The target is a LysR substrate-binding domain-containing protein from Rhodobacterales, possibly a single domain of it: MGDDRGREPVPLVADGRCLHPCDLRFDQRAGNRRPLNVTTPHIVLYEGWTDELEKWLIEGAVDVVIAYDLGFDQAEDVLPICRLPPHAVIGNDNPLAEQAYVTLEELSEQPYILLEPQRVANFHMAMFDIFAKRPRIVLRSRSSETVRSAVASGLGCSILHMKPFGDRKTDRHPFKRIPIIDDLPFATVVIADMYGADKPKYLFSLINTVRQIFLDAGPAEFSVTVPERMGEVLNVAPR

The starting design is a 70-residue minibinder: MSFDEAFVGLDLAGILDENDEEDVEEFLFILAKIILAVFFGAEDFVTEEELEEIERIYRRLLRNYRRARR

Here is the predicted structure of the unmutated complex.
């Protein structure tokens, strides 16, 4: 088993210098690692769930967080980037995978794979409470990659929000992403910081650059919903 | 939707302030792509050419910063 994506050593910061060339690595999976072979800044990316990220932000361990807004109550500034509709992920052999869209009622009749961090699980189960019934949970995982793998293996269905940029059009799509037709709440992606109005100029620029990348890609590159709702994805309208 | 990313920079503002706006913008553009690549789990979102370019820009940013520090 290869390295988990996004798991990195914690850097040491000494004397105001944390830059060390050639050691920054992206995640490695299936025995395939992607090291930086050039001298780059020693920029550290931490992975965590909302509670961990909020803690790190408040403690000053990180400068900025990009996350789903599932309760960043203590951040000084929370800036929306996009709103992501929920969509179904369905194994290729499931008859539902042939449909143009599905309902929560249809999904509730399927074995369900629950993405477990409590705020995410609560968000998705509340949808079922309102529009259908809770499905039978056959697997719980904190890893969206495990959820996707379990769906691809035919163990059940699930709900996700983001389609990764660069989703390949090869025959290596192990499952289908299907719009959910029910009128469901979107999950908002935000950038949050503790600087508020006092943030350095480079953070304003970085945040704006992140927003522009989403705008330039267009909503269909990273979201899955019915055509009528596609216009809502980037309708967060901050400057 | 399993992980969130954060940027940690030590005196990055000082380094960027000593450099012209075009270099800073290109640096931040590639940096934003790296952050999003990790957020999405999409390693091919950033090309090898972009990784080489951010290194070249960063070396220039550092040189100018060091020169200003005297």
């Amino acid at each position: 088993m290869g390295d988990d994506r996004g798991r990195e050593p914690v850097p040491l910061v000494a004397d105001g210098r944390c830059l060390h060339p050639c050691d920054l690595r992206f995640d490695q999976r299936a025995g395939n690692r992607r090291p930086l072979n050039v001298t780059t800044p020693h920029i550290v990316l931490y992975e965590g769930w909302t509670d961990e990220l909020e803690k790190w932000l408040i403690e000053g361990a990180v400068d900025v967080v990009i996350a789903y807004d599932l309760g960043f109550d203590q951040a000084e500034d929370v800036l929306p980037i996009c709103r992501l509709p929920p969509h179904a992920v369905i194994g290729n052999d499931n008859p539902l995978a042939e449909q143009a869209y599905v309902t929560l009622e249809e999904l509730s009749e399927q074995p369900y794979i629950l993405l477990e961090p409590q705020r995410v699980a609560n968000f998705h189960m509340a949808m079922f409470d309102i529009f259908a019934k809770r499905p039978r949970i056959v697997l719980r995982s904190r890893s969206s990659e495990t959820v996707r793998s379990a769906v691809a293996s035919g163990l059940g269905c699930s709900i996700l929000h983001m389609k990764p940029f660069g989703d390949r059009k090869t025959d290596r799509h192990p499952f289908k992403r299907i719009p959910i037709i029910d009128d469901l709440p979107f999950a908002t992606v935000v950038i949050a910081d503790m600087y508020g109005a006092d943030k350095p100029k480079y953070l304003f620029s970085l945040i704006n650059t992140v927003r522009q990348i989403f705008l330039d890609a267009g909503p269909a590159e990273f979201s899955v919903t019915v055509p009528e709702r596609m216009g809502e994805v980037l309708n967060v309208a901050p400057r | 939707m399993s992980f969130d990313e954060a940027f940690v920079g030590l005196d990055l503002a000082g380094i960027l302030d000593e450099n012209d706006e075009e270099d800073v913008e290109e640096f931040l553009f590639i940096l934003a792509k790296i952050i999003l690549a990790v957020f999405f789990g999409a390693e091919d979102f950033v090309t090898e050419e972009e990784l080489e370019e951010i290194e070249r820009i960063y070396r220039r940013l550092l040189r100018n910063y060091r020169r200003a520090r005297r």

The site spans a helical face of the target (Y202 to F214), neighboring strands (H42 to E47 and D63 to Y68) and a loop (M162 to G166). The binder starts with its second helix laid across this largely nonpolar surface. Every structure and outcome here is a prediction, with no affinity measurement behind it. All edits are to the binder, and each step is compared with the running best.

Q: What happens with L to A at position 10, D to E at 17 and L to F at 28?

A: The step is predicted to be harmful and is dropped. In the second helix, the bulkier F28 adds target L206 to its partners Y202 and S205, but the binder shifts and its F29 leaves target T209. Positions 10 and 17 hold no lasting contact before or after.

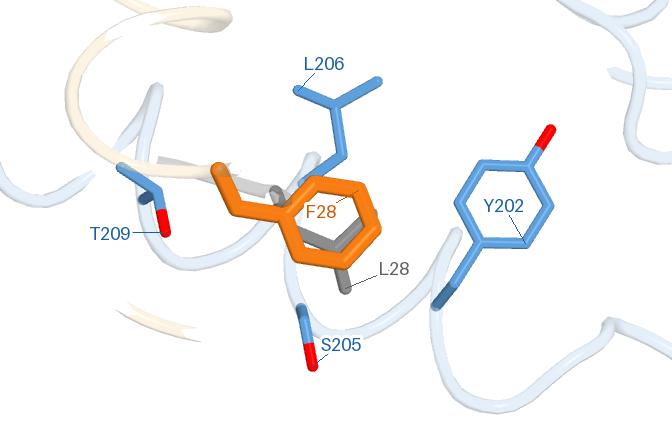
L to F at 28 beside target Y202, S205, L206 and T209, with the old side chain gray, the new one orange and the target blue. These views use one predicted model apiece and draw its polar contacts as dashes; the description keeps to bonds found in a majority of the models.

Q: How about F to H at position 7, V to R at 8 and L to V at 12?

A: This is predicted to be harmless, without gain, so the running best stands. In the binder's strand, the previously unengaged position 7 meets target P9, Y46 and A61, hydrogen bonding to Y46. Position 8 remains marginal, and V12 keeps target Y202 while adding V10.

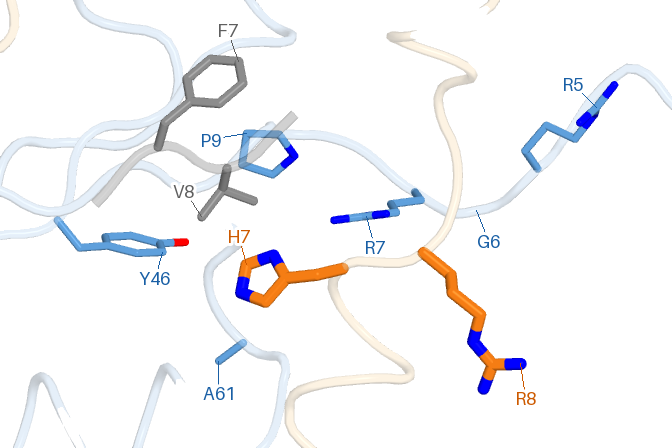
F to H at 7 and V to R at 8, overlaid near target P9, Y46 and A61.

Q: And F to R at position 7, F to W at 29 and L to M at 36?

A: The result is computed to be strongly unfavorable and is discarded. Binder R7 finds no partner, and W29 keeps target T209 and I213. M36 trades target V210 for F165, while binder F39 and F40 lose contacts with the target loop. Branched leucine may fit here better than flexible methionine.

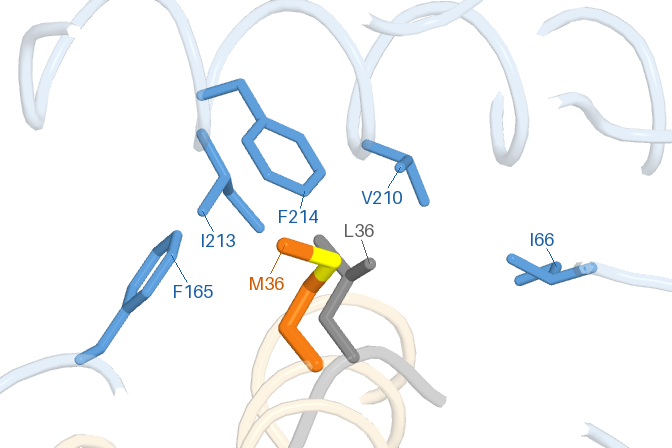
L to M at 36 among target F165, V210, I213 and F214.

Q: What follows from D to S at position 4, F to L at 39 and V to H at 46?

A: These are predicted to be very harmful and are left behind. The complex can no longer be modelled reliably. Binder D4 and V46 had no stable contacts, whereas F39 reached target I66, A67, Y68, M162 and V189. Losing that ring is the likeliest cause, though it is not tested alone.

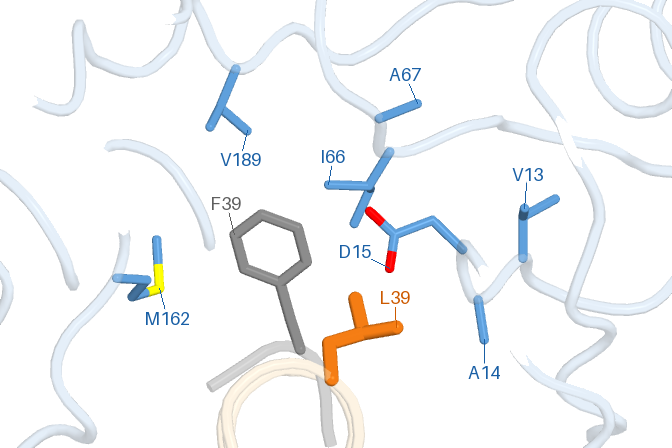
F to L at 39, shown with target I66, A67, M162 and V189.

Q: Now take A to V at position 6, F to S at 40 and E to R at 55. What results?

A: The step is computed to be favorable and becomes the running best. Binder V6 gains target I66. S40 gives up target F214 but keeps M162 and F165, adds P164 and hydrogen bonds to the F165 backbone. A small hydroxyl plausibly suits a loop with exposed backbone. Position 55 lets go of target V38 and T40, so the credit cannot be assigned to one edit.

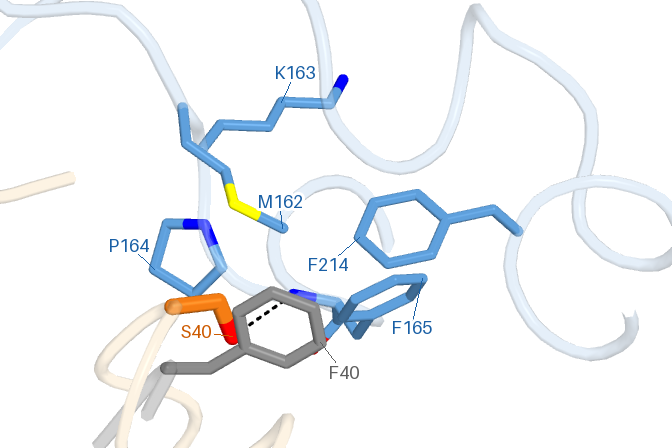
F to S at 40 beside target M162, P164, F165 and F214.

Q: What of F to G at position 3, G to L at 9 and L to Q at 10?

A: They are predicted to be harmless, but are not adopted. Position 3 loses target Y68, L70, V120 and H161, position 10 loses I43 and a hydrogen bond to D63, and L9 only grazes the surface. The contacts do not explain why so little changes.

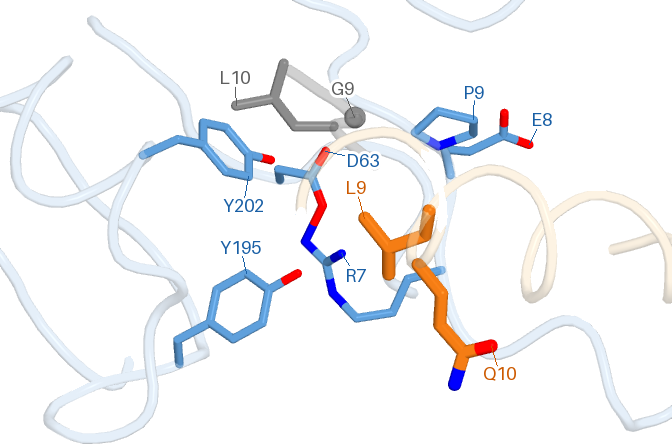
G to L at 9 and L to Q at 10, overlaid near target D63, Y195 and Y202.

Q: Where do D to G at position 4, F to W at 45 and L to Y at 51 lead?

A: Together they are predicted to be helpful, and all are carried forward. In the loop after the second helix, W45 retains target F165 and extends to G166 and I213, so its larger ring may bridge the target's loop and helix. Binder G4 loosens from target W49, and Y51 stays off the interface. As the binder resettles, its F7 gains target G48 and its I35 gains I66.

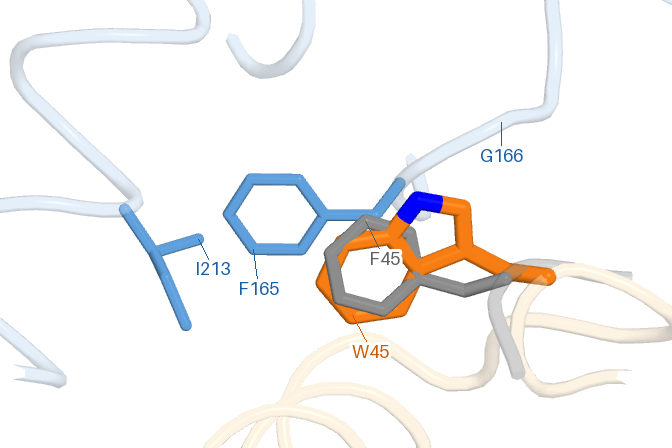
F to W at 45 with target F165, G166 and I213.

Q: Do E to D at position 5, V to A at 38 and Y to F at 58 matter?

A: The set is predicted to be harmless, and the running best stays. Binder A38 loses target E47, while F58 settles against P41. Binder positions 5, 6 and 7 lose backbone hydrogen bonds to target G48, I66 and Y46, at surprisingly little cost.

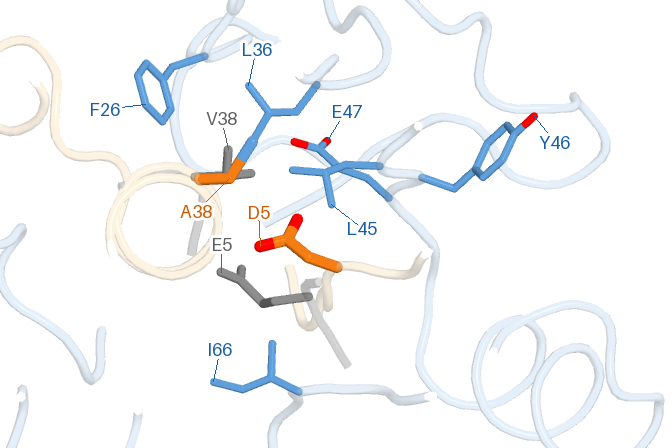
E to D at 5 and V to A at 38, overlaid near target Y46, E47 and I66.

Q: Consider F to L at position 7, S to D at 40 and A to I at 42. How do they fare?

A: They are computed to be highly unfavorable and are rejected. Binder L7 keeps its backbone pairing with target Y46 but no longer reaches E47 or G48. D40 retains only target M162 and loses the bond to F165, perhaps because a carboxylate cannot donate a hydrogen bond as serine can. Binder I42 swaps target F165 for P164.

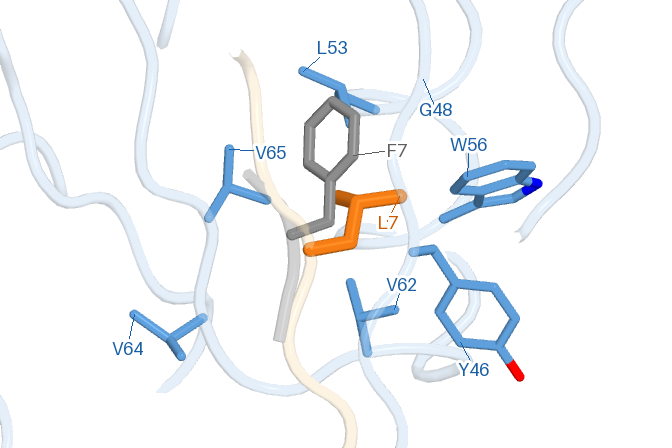
F to L at 7 among target Y46, G48, L53, W56, V62 and V65.

Q: What about E to D at position 5, L to G at 12 and F to Y at 29?

A: This combination is computed to be neutral and is not kept. Binder D5 holds its backbone link to target G48 and adds hydrogen bonds to T50 and Y68. G12 gives up target I43 and Y202, while Y29 preserves T209 and I213. Gains and losses may cancel.

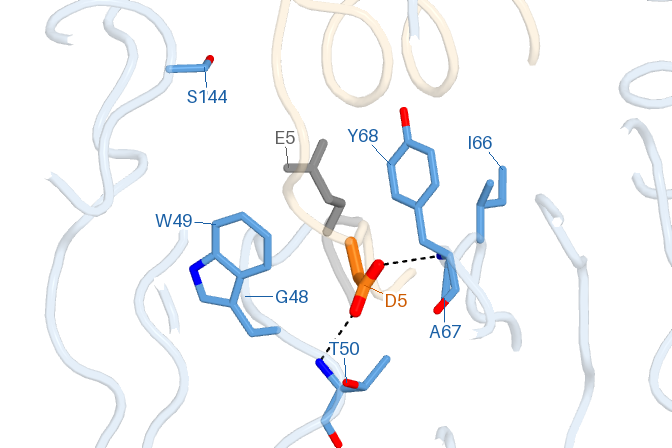
E to D at 5 near target G48, W49, T50 and Y68.

Q: And D to E at position 11, L to A at 12 and F to M at 27?

A: The running best remains, as the step is predicted to be harmless and no more. Binder E11 still touches target H42 but loses its backbone pairing, and A12 and M27 withdraw from close contact with target I43. New contacts from binder A13 and D17 to target P200 and K201 may compensate.

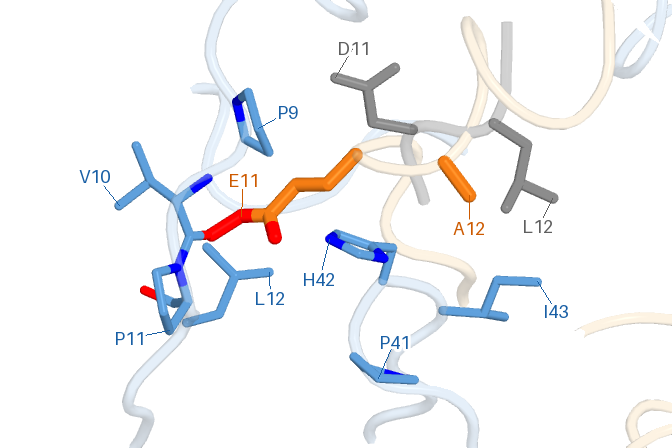
D to E at 11 and L to A at 12 near target P41, H42 and I43.

Q: What comes of L to F at position 12, F to W at 29 and L to F at 62?

A: The outcome is computed to be unfavorable, so the edits are dropped. Binder F12 keeps target I43 but loses Y202, W29 adds nothing, and F62 remains unengaged. Binder E5 and V6 lose their backbone bonds. Since smaller residues at 12 were tolerated, added bulk may be displacing the binder.

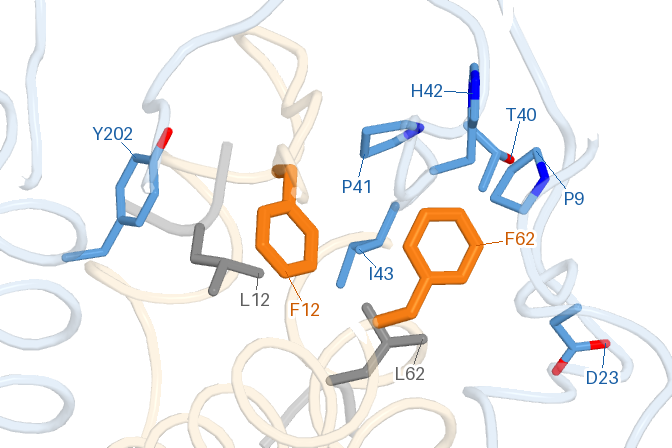
L to F at 12 and at 62, with target P41, H42, I43 and Y202.

Q: How does the design take V to W at position 6, A to W at 37 and V to D at 38?

A: The step is predicted to be severely harmful and is abandoned. Binder W6 switches its backbone pairing from target I66 to Y46, which F7 loses, suggesting a slipped strand. W37 gains target F165, and D38 loses E47. Alanine at 38 lost that contact harmlessly, so charge repulsion or tryptophan bulk seems a likelier cause.

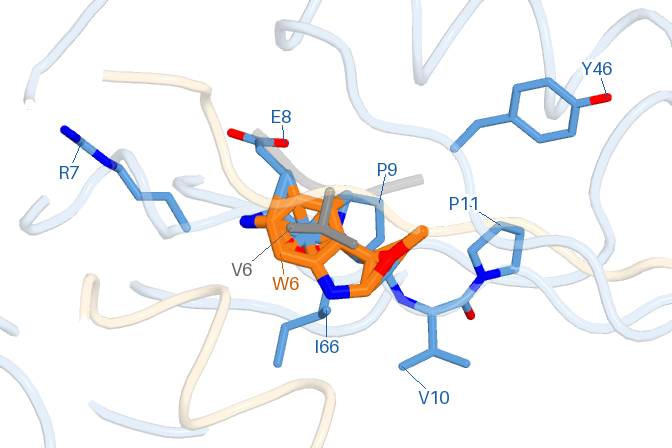
V to W at 6, overlaid near target Y46 and I66.

Q: What do F to V at position 7, F to Y at 27 and L to Y at 31 do?

A: They are predicted to be harmful and are not retained. Binder V7 loses target E47, G48 and V65, probably being too short to fill the space. Y27 keeps target I43 and Y31 joins it there, while binder L10 loses I43 and D11 unpairs from target H42.

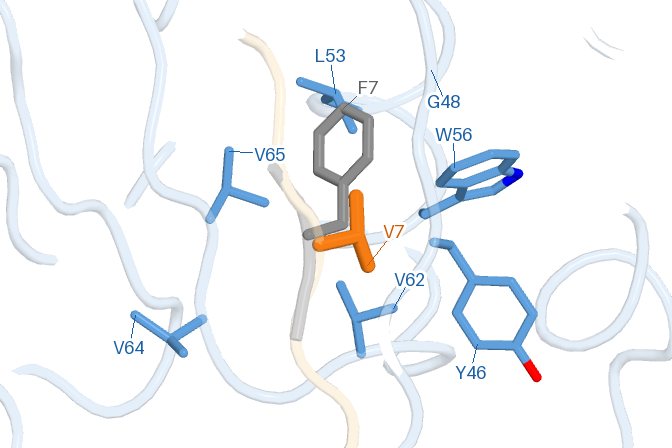
F to V at 7 among target Y46, G48, L53, W56, V62 and V65.

Q: Suppose we make M to L at position 1, L to F at 36 and L to F at 62?

A: This is computed to be strongly unfavorable and is set aside. Binder L1 gains target S144 and M162, and F62 gains H42, but E5 detaches from G48 and W49. F36 loses target V210, just as methionine did, which hints that leucine's shape matters.

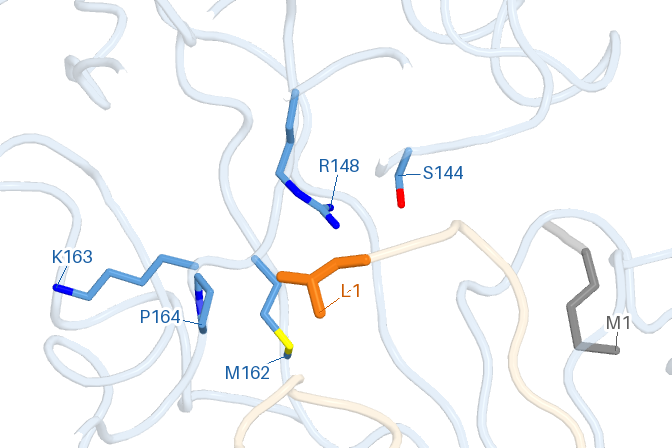
M to L at 1, overlaid near target S144 and M162.

Q: What is the effect of F to Y at position 3, L to F at 28 and Y to F at 58?

A: It is predicted to be harmless, leaving the running best in place. Binder Y3 spreads from target Y68 to W49, L115, V120 and H161, hydrogen bonding to H161. F28 adds target Y202 and F58 meets I43, but binder A13 loses Y202 and F29 loses T209. More contact need not mean better predicted binding.

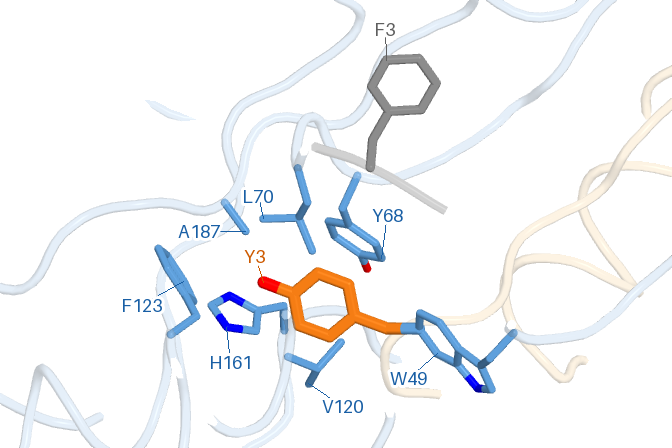
F to Y at 3, overlaid near target W49, Y68, V120 and H161.

The overall best combines the fifth and seventh steps and is computed to be far more favorable than the start, with a confidently modelled interface: MSFGEVFVGLDLAGILDENDEEDVEEFLFILAKIILAVFSGAEDWVTEEEYEEIRRIYRRLLRNYRRARR

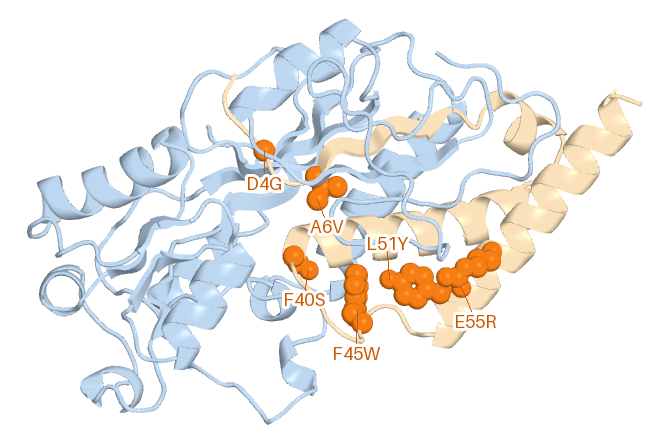
The final complex, with the target pale blue, the binder pale orange and side chains changed from the start as orange spheres.

So what does this target want? The predictions favor a nonpolar binder helix, with L28, F29, L31, A32, I35 and L36 along the target's S205 to F214 face and F39 reaching I66, Y68 and M162. At the target's F165 loop, they favor a small hydrogen bond donor at binder position 40 and a broad aromatic at 45. They also favor binder residues 5 to 11 pairing their backbone with the target's strands, with compact V6 and with F7 against target Y46, L53 and W56.

Because edits came in groups, the cautions are inferences. The predictions argue against aliphatic or charged replacements for binder F7, shrinking F39, replacing L36, acids at 38 or 40, tryptophan at 6 or 29, and phenylalanine at 12 or 62.